# Tuning a minibinder against a DUF1858 domain-containing protein

The surface covered by the binder combined a helical face with an adjoining loop, offering exposed hydrophobic side chains, accessible backbone and several charges. It belonged to a DUF1858 domain-containing protein from the Bacteroidota/Chlorobiota group.

Target sequence: MERIEHTTTIEDLVENVPRVVGYLIDQGLPCIVCGQPVWGTLAEMAREKGRTDQEIDKLIADMNSKLVLKKSP

Starting 90-residue binder: GVEARALSDNEVEVREGRFRVLATVERLEDGRDYEFALRAYPLRDPSVPPLERRMDVEFESERPRSAWMLRQIMRFFAILLIRRLRRRLQ

Predicted structure:
Amino acid sequence: MERIEHTTTIEDLVENVPRVVGYLIDQGLPCIVCGQPVWGTLAEMAREKGRTDQEIDKLIADMNSKLVLKKSP
Amino acid sequence: GVEARALSDNEVEVREGRFRVLATVERLEDGRDYEFALRAYPLRDPSVPPLERRMDVEFESERPRSAWMLRQIMRFFAILLIRRLRRRLQ
């Protein structure tokens, strides 16, 4: 299932796949700023943090491979 | 606004308007997984049962995450849970 897309919002991502929080922190893409949710989509957040479109494509593929294939709580 | 108060290194209370969340975190045996447990409820509305959630967060490293980082995650989850509870009650 292609659960994570460029247009997936951070809020939806964390609610459906909470394991993503640790993954993104480890990648240097914290979805948390002083305890506040990062507004917008995964792609928008990554681009703001300096990732290229190619890096974002790889990030999303990696996340779908590692995080979506596991059952969420 | 959102008011957060650390009750201990591994426990936070978050309040926003009529909602309150108690959040805790436990580091699991593998040293990389942390289990977050949250309990959210509206103040002064006993007809609404508490909304409970458990969430696992995994890091690549086995080094313990700082209390500061874990509190940020607890606050983050609490804010999202409050928003979910608010939407459910509309």

On the target, the helical face ran from Glu11 to Gln27 and the loop from Cys31 to Pro37. The binder met them with a strand, a loop and its helix. Every structure and outcome here was predicted by computer and judged at the interface, rather than measured. Each mutant was built on, and compared with, the best design so far, called the baseline.

## 1. Pro64 to Ser and Arg75 to Ile

Swapping Pro64 to Ser and Arg75 to Ile lowered predicted affinity, and neither swap was kept. The binder's Pro64 sat in a loop without lasting target contact, while its helical Arg75 hydrogen-bonded to the backbone of target Cys34 and leaned on Gly35. The mutant could not be placed reliably on the target. Losing that hydrogen bond or loosening the loop might have mattered, but the pair could not separate them.

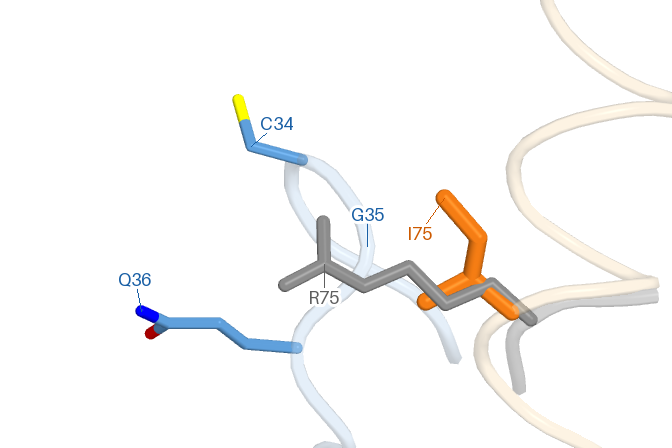
Arg75 to Ile near target Cys34, Gly35 and Gln36, with the old side chain gray, the new one orange and target residues blue. The close-ups each come from a single predicted structure, whose polar contacts are dashed; the text goes by what most predictions agree on, which may be fewer bonds.

## 2. Phe76 to Met

In the model, Phe76 to Met left the binder far better at binding. From the binder's helix, Phe76 had rested against target Val14, Cys31, Ile32 and Pro37. Methionine gave up Cys31, kept the others, reached Val21 and Gln36, and formed a backbone-to-backbone hydrogen bond with Gly35. Binder Ile79 also shifted from Pro37 to Gln36. A flexible hydrophobic chain probably fitted this patch better than a rigid ring, letting the backbones meet. This mutant became the baseline.

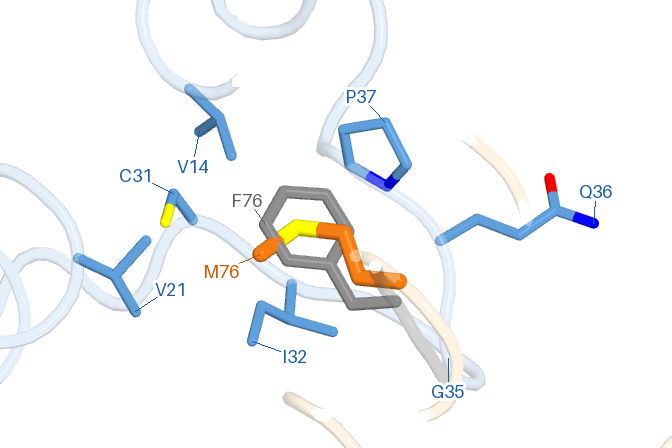
Phe76 to Met among target Val14, Val21, Cys31, Ile32, Gly35, Gln36 and Pro37.

## 3. Asp33 to Glu

For Asp33 to Glu, the prediction was that binding went up. Asp33, on a binder strand, had made no persistent contact with the target, whereas glutamate formed a salt bridge with target Arg19. The charge was unchanged, so the extra methylene likely supplied the missing reach. Glu33 joined Met76 in the baseline.

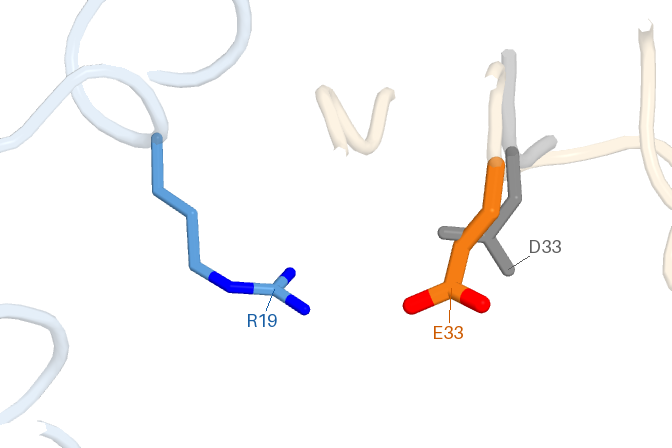
Asp33 to Glu beside target Arg19.

## 4. Glu58 to Asp

The Glu58 to Asp form was predicted to grip about as tightly as the baseline. On the binder's interface strand, both the longer and the shorter acid made a salt bridge with target Arg19, which suggested that reach was not limiting here. The baseline kept Glu58.

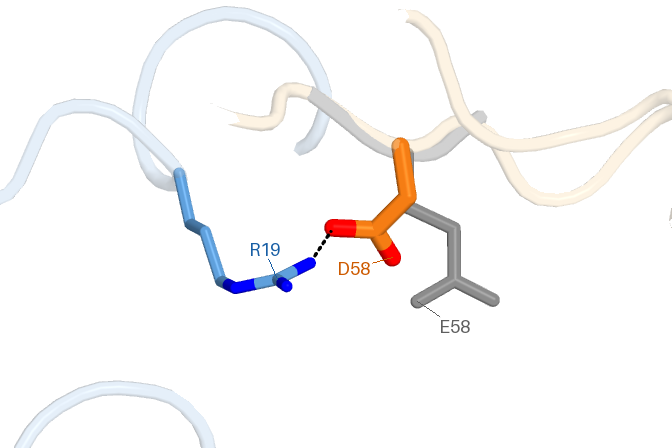
Glu58 to Asp beside target Arg19.

## 5. Phe59 to Asn

Introducing Phe59 to Asn left computed affinity roughly where it was. Phe59, in a binder loop, had lain across target Gly22, Ile25 and Asp26, while asparagine only grazed Asp26. However, binder Arg65 now hydrogen-bonded to the Gly22 backbone, pressed against Ile25 and formed a salt bridge with Asp26. That substitute coverage may have offset the missing ring. The swap was not adopted.

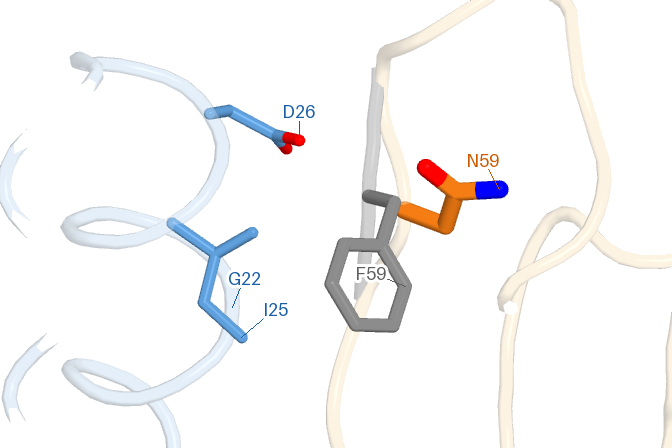
Phe59 to Asn near target Gly22, Ile25 and Asp26.

## 6. Leu80 to Met

Leu80 to Met came back with weaker predicted binding and was dropped. Leu80, on the binder's helix, nestled against target Glu11, Val14 and Pro37. Methionine retained all of these and added Glu15, so the contacts alone did not explain the decline. Possibly the branched leucine filled the space better, or lost less freedom on binding.

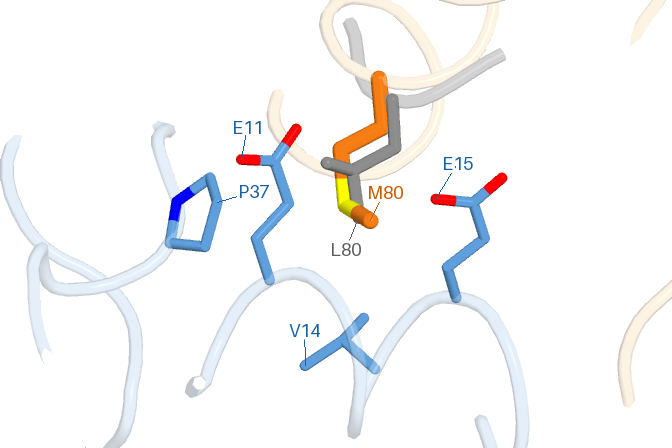
Leu80 to Met among target Glu11, Val14, Glu15 and Pro37.

## 7. Leu80 to Gln

As modelled, Leu80 to Gln made the binder much worse at holding the target. Glutamine lost leucine's contacts with target Glu11, Val14 and Pro37 and rested on Glu15 instead. A hydrogen bond from binder Gln72 to the target's Gly35 backbone did not make up the difference. A polar amide probably suited the Val14 and Pro37 surface poorly, which fitted the milder penalty for hydrophobic methionine. Leu80 stayed.

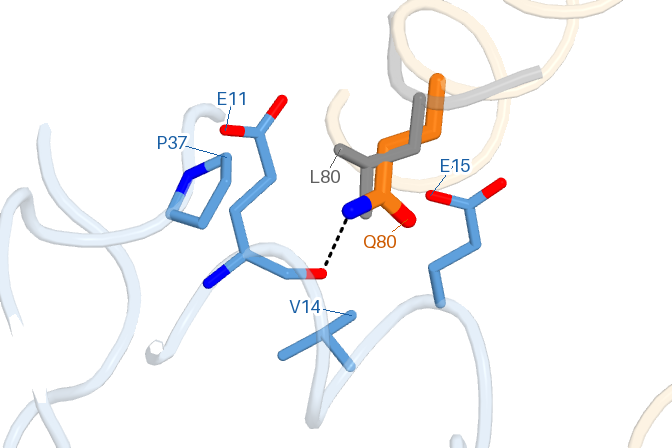
Leu80 to Gln among target Glu11, Val14, Glu15 and Pro37.

## 8. Glu58 to Lys and Ile79 to Val

For Glu58 to Lys together with Ile79 to Val, computed binding rose. Binder position 58 lost its salt bridge with target Arg19, and the lysine merely brushed Arg19, Gly22, Tyr23 and Asp26. On the binder's helix, Ile79 had contacted target Gln36, while the smaller valine only skimmed Gly35. Meanwhile, binder Arg75 regained its starting hydrogen bond to the target's Cys34 backbone.

Both swapped positions ended up with lighter contact, so the benefit may have been indirect, perhaps through better seating against the target's loop. Neither swap could be credited alone, and both entered the baseline.

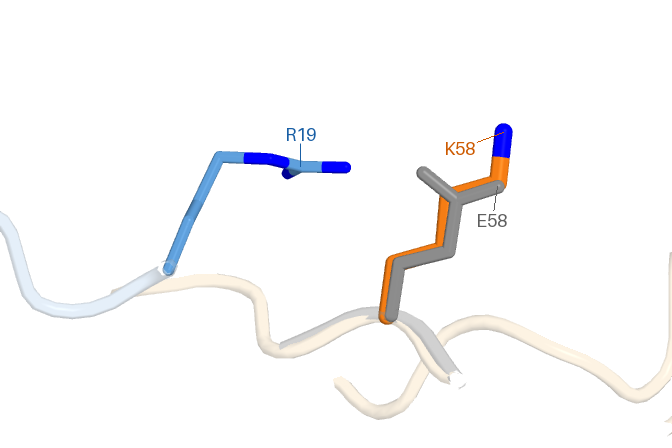
Glu58 to Lys beside target Arg19.

## 9. Arg83 to Tyr

The Arg83 to Tyr mutant had a far looser predicted grip. Arg83, further along the binder's helix, had formed a salt bridge with target Glu11. Tyrosine had no positive charge to offer and made only glancing contact with target Gln36. Losing the charge pair was the likely cause, and Arg83 was retained.

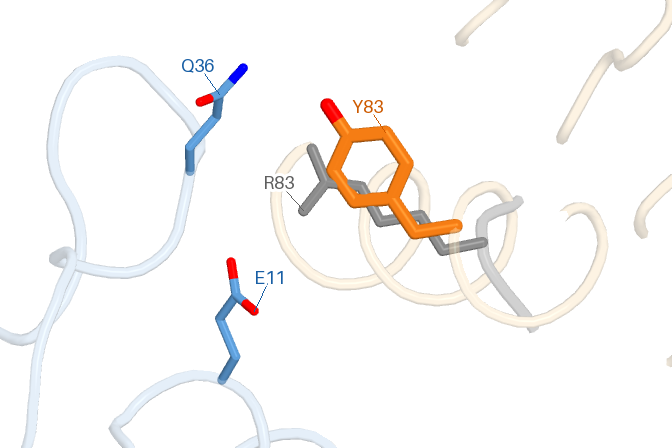
Arg83 to Tyr near target Glu11 and Gln36.

## 10. Val57 to Arg

Putting in Val57 to Arg cut predicted affinity sharply. Val57, on the binder's interface strand, had sat against target Val21. With arginine there, no dependable bound arrangement emerged, so its contacts could not be read. A long, charged side chain plausibly did not fit where a small hydrophobic one had been. The baseline kept valine.

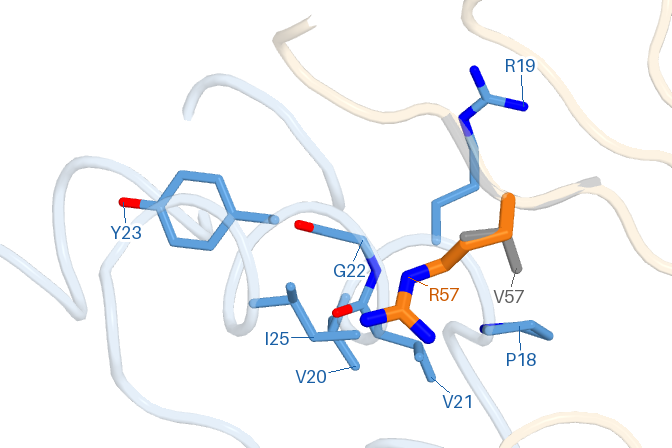
Val57 to Arg, overlaid on the earlier design's pose, near target Pro18, Arg19, Val21, Gly22 and Ile25.

## 11. Phe59 to Glu

Phe59 to Glu returned a steep fall in computed binding and was discarded. The ring's coverage of target Gly22, Ile25 and Asp26 gave way to a negative charge near Asp26. Binder Arg65 picked up Ile25, but binder Glu60 lost its packing against Asp26, and binder Arg75 lost its hydrogen bond to Cys34.

Neutral asparagine had been tolerated here on an earlier baseline, so losing the ring was probably not the whole story. Charge repulsion and less complete compensation from Arg65 were plausible contributors.

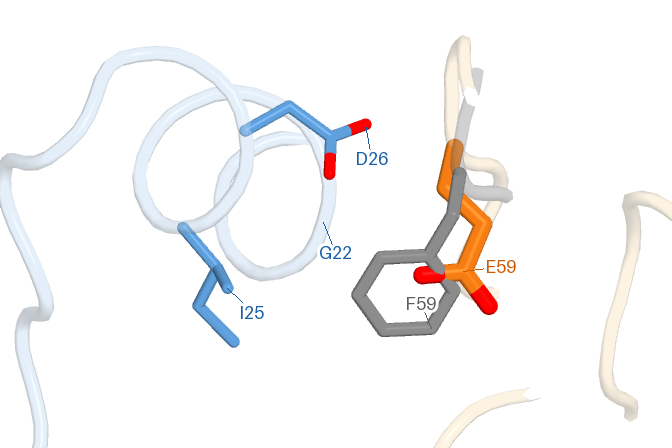
Phe59 to Glu near target Gly22, Ile25 and Asp26.

## 12. Glu33 to Arg and Lys58 to Arg

In the model, Glu33 to Arg with Lys58 to Arg left the binder far poorer at binding. Binder position 33 lost its salt bridge with target Arg19 and found no stable replacement. Arg58 lightly touched target Gly22, Tyr23 and Asp26, as lysine had, but no longer reached Arg19. The broken bridge was the likelier culprit given mutant 3, although these swaps were not separated. Neither was kept.

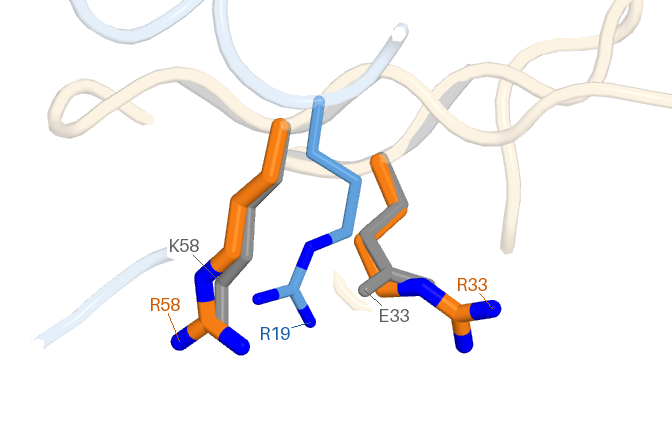
Glu33 to Arg and Lys58 to Arg near target Arg19.

## 13. Arg75 to Ile

With Arg75 to Ile alone, the verdict was a large drop in predicted binding. Isoleucine still lay against target Gly35, but its side chain could not donate arginine's hydrogen bond to the Cys34 backbone. Binder Gln72 gained a bond to the Gly35 backbone without rescuing the mutant. This suggested that the target's loop favored a long hydrogen-bond donor here, and that the same swap had contributed in mutant 1. Arg75 stayed.

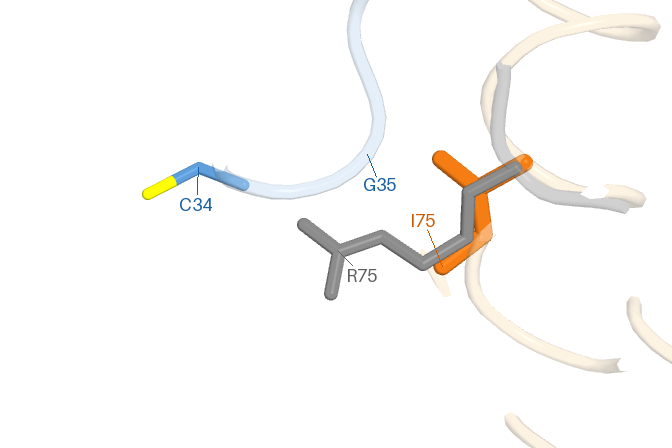
Arg75 to Ile beside target Cys34 and Gly35.

## 14. Met76 to Phe

The Met76 to Phe form was predicted to hold on much less tightly. The restored ring contacted target Val14 and Ile32 but lost Val21, Gln36, Pro37 and the backbone hydrogen bond with Gly35. Binder Ile73 gained target Ile25, yet binder Arg75 lost its Cys34 bond and binder Phe77 left Pro18. As in mutant 2, methionine seemed to seat the helix better, and it remained in the baseline.

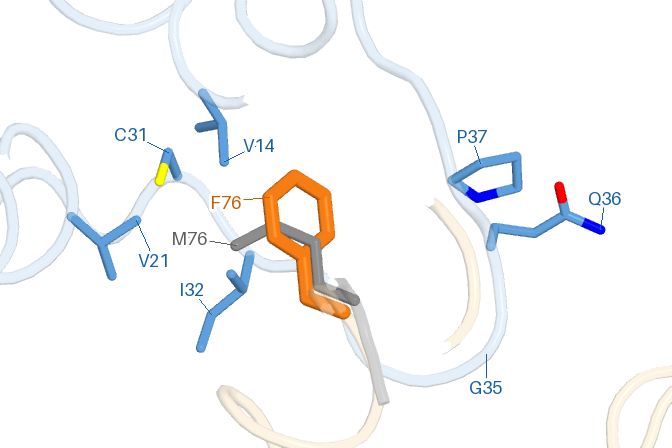
Met76 to Phe among target Val14, Val21, Cys31, Ile32, Gly35, Gln36 and Pro37.

## 15. Asp56 to Arg

Introducing Asp56 to Arg greatly reduced modelled affinity, and the swap was rejected. Asp56, on the binder's interface strand, had only grazed target Arg19, and arginine just brushed Pro18 and Arg19. Such faint contacts did not account for so large a change. Replacing a negative charge with a positive one near Arg19 may have been unfavorable even without close contact.

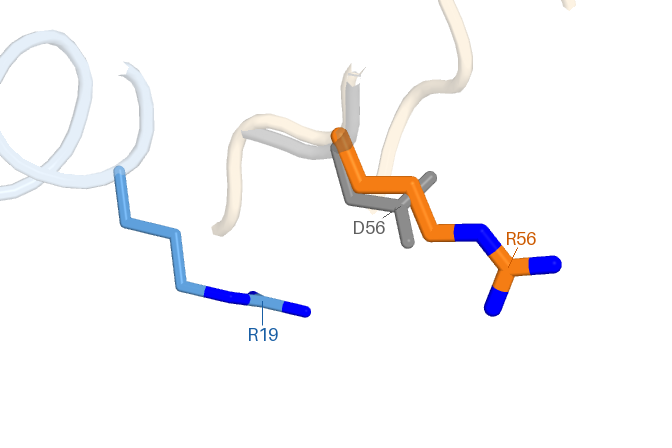
Asp56 to Arg beside target Arg19.

## 16. Glu60 to Tyr

Glu60 to Tyr came out with lower predicted binding and was not kept. Glu60, in the binder's loop, lay against target Asp26 and made a backbone hydrogen bond to it, despite their matching charges. Tyrosine preserved both contacts and removed the charge conflict, so the reason for the decline was not evident from the interface.

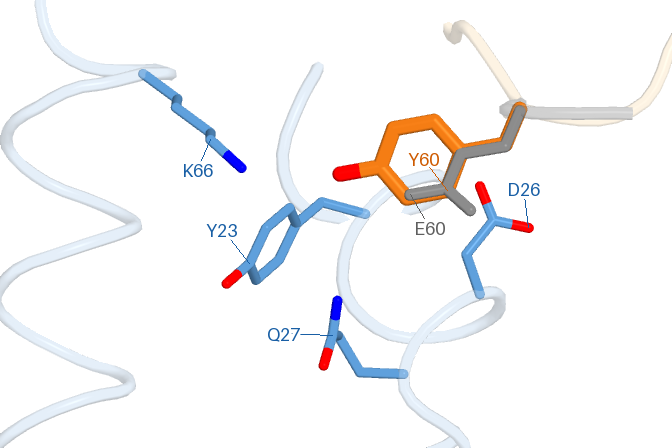
Glu60 to Tyr near target Tyr23, Asp26, Gln27 and Lys66.

## What this target wants from a binder

The best design was mutant 8, carrying Asp33 to Glu, Glu58 to Lys, Phe76 to Met and Ile79 to Val. It had a confidently modelled interface and far better predicted binding than the start.

Final binder: GVEARALSDNEVEVREGRFRVLATVERLEDGREYEFALRAYPLRDPSVPPLERRMDVKFESERPRSAWMLRQIMRMFAVLLIRRLRRRLQ

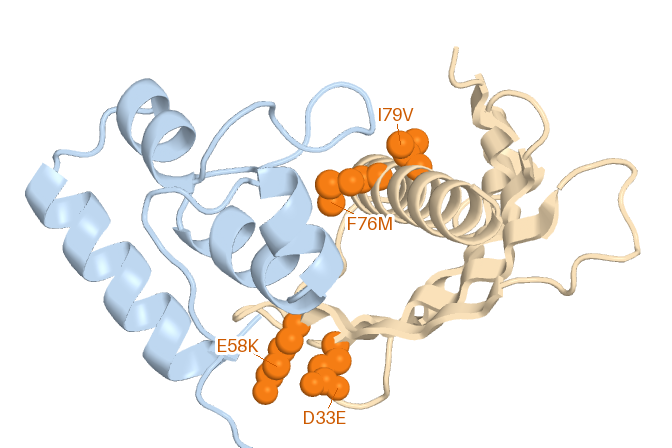
The final complex, with the target pale blue, the binder pale orange and side chains that differ from the start as orange spheres.

The predictions favored a well-fitted hydrophobic center: flexible Met76 between the target's helical face and loop, branched Leu80 against target Val14 and Pro37, and small Val57 against Val21. Binder Met55, Met69, Ile73 and Phe77 completed this surface but were never varied.

Around it, they favored polar groups with enough reach: binder Glu33 to target Arg19, Arg83 to Glu11, and Arg75 to the Cys34 backbone. Binder Arg53 and Arg84 also engaged target Glu15, though neither was tested. Position 58 did not need to be acidic when paired with Val79, and position 59 tolerated neutral asparagine.

On the binder, the predictions argued against phenylalanine at 76, methionine or especially glutamine at 80, isoleucine at 75, and tyrosine at 60 or 83. They also disfavored glutamate at 59 beside target Asp26, and arginine at 56, 57 and probably 33, near the target's Arg19 and Val21.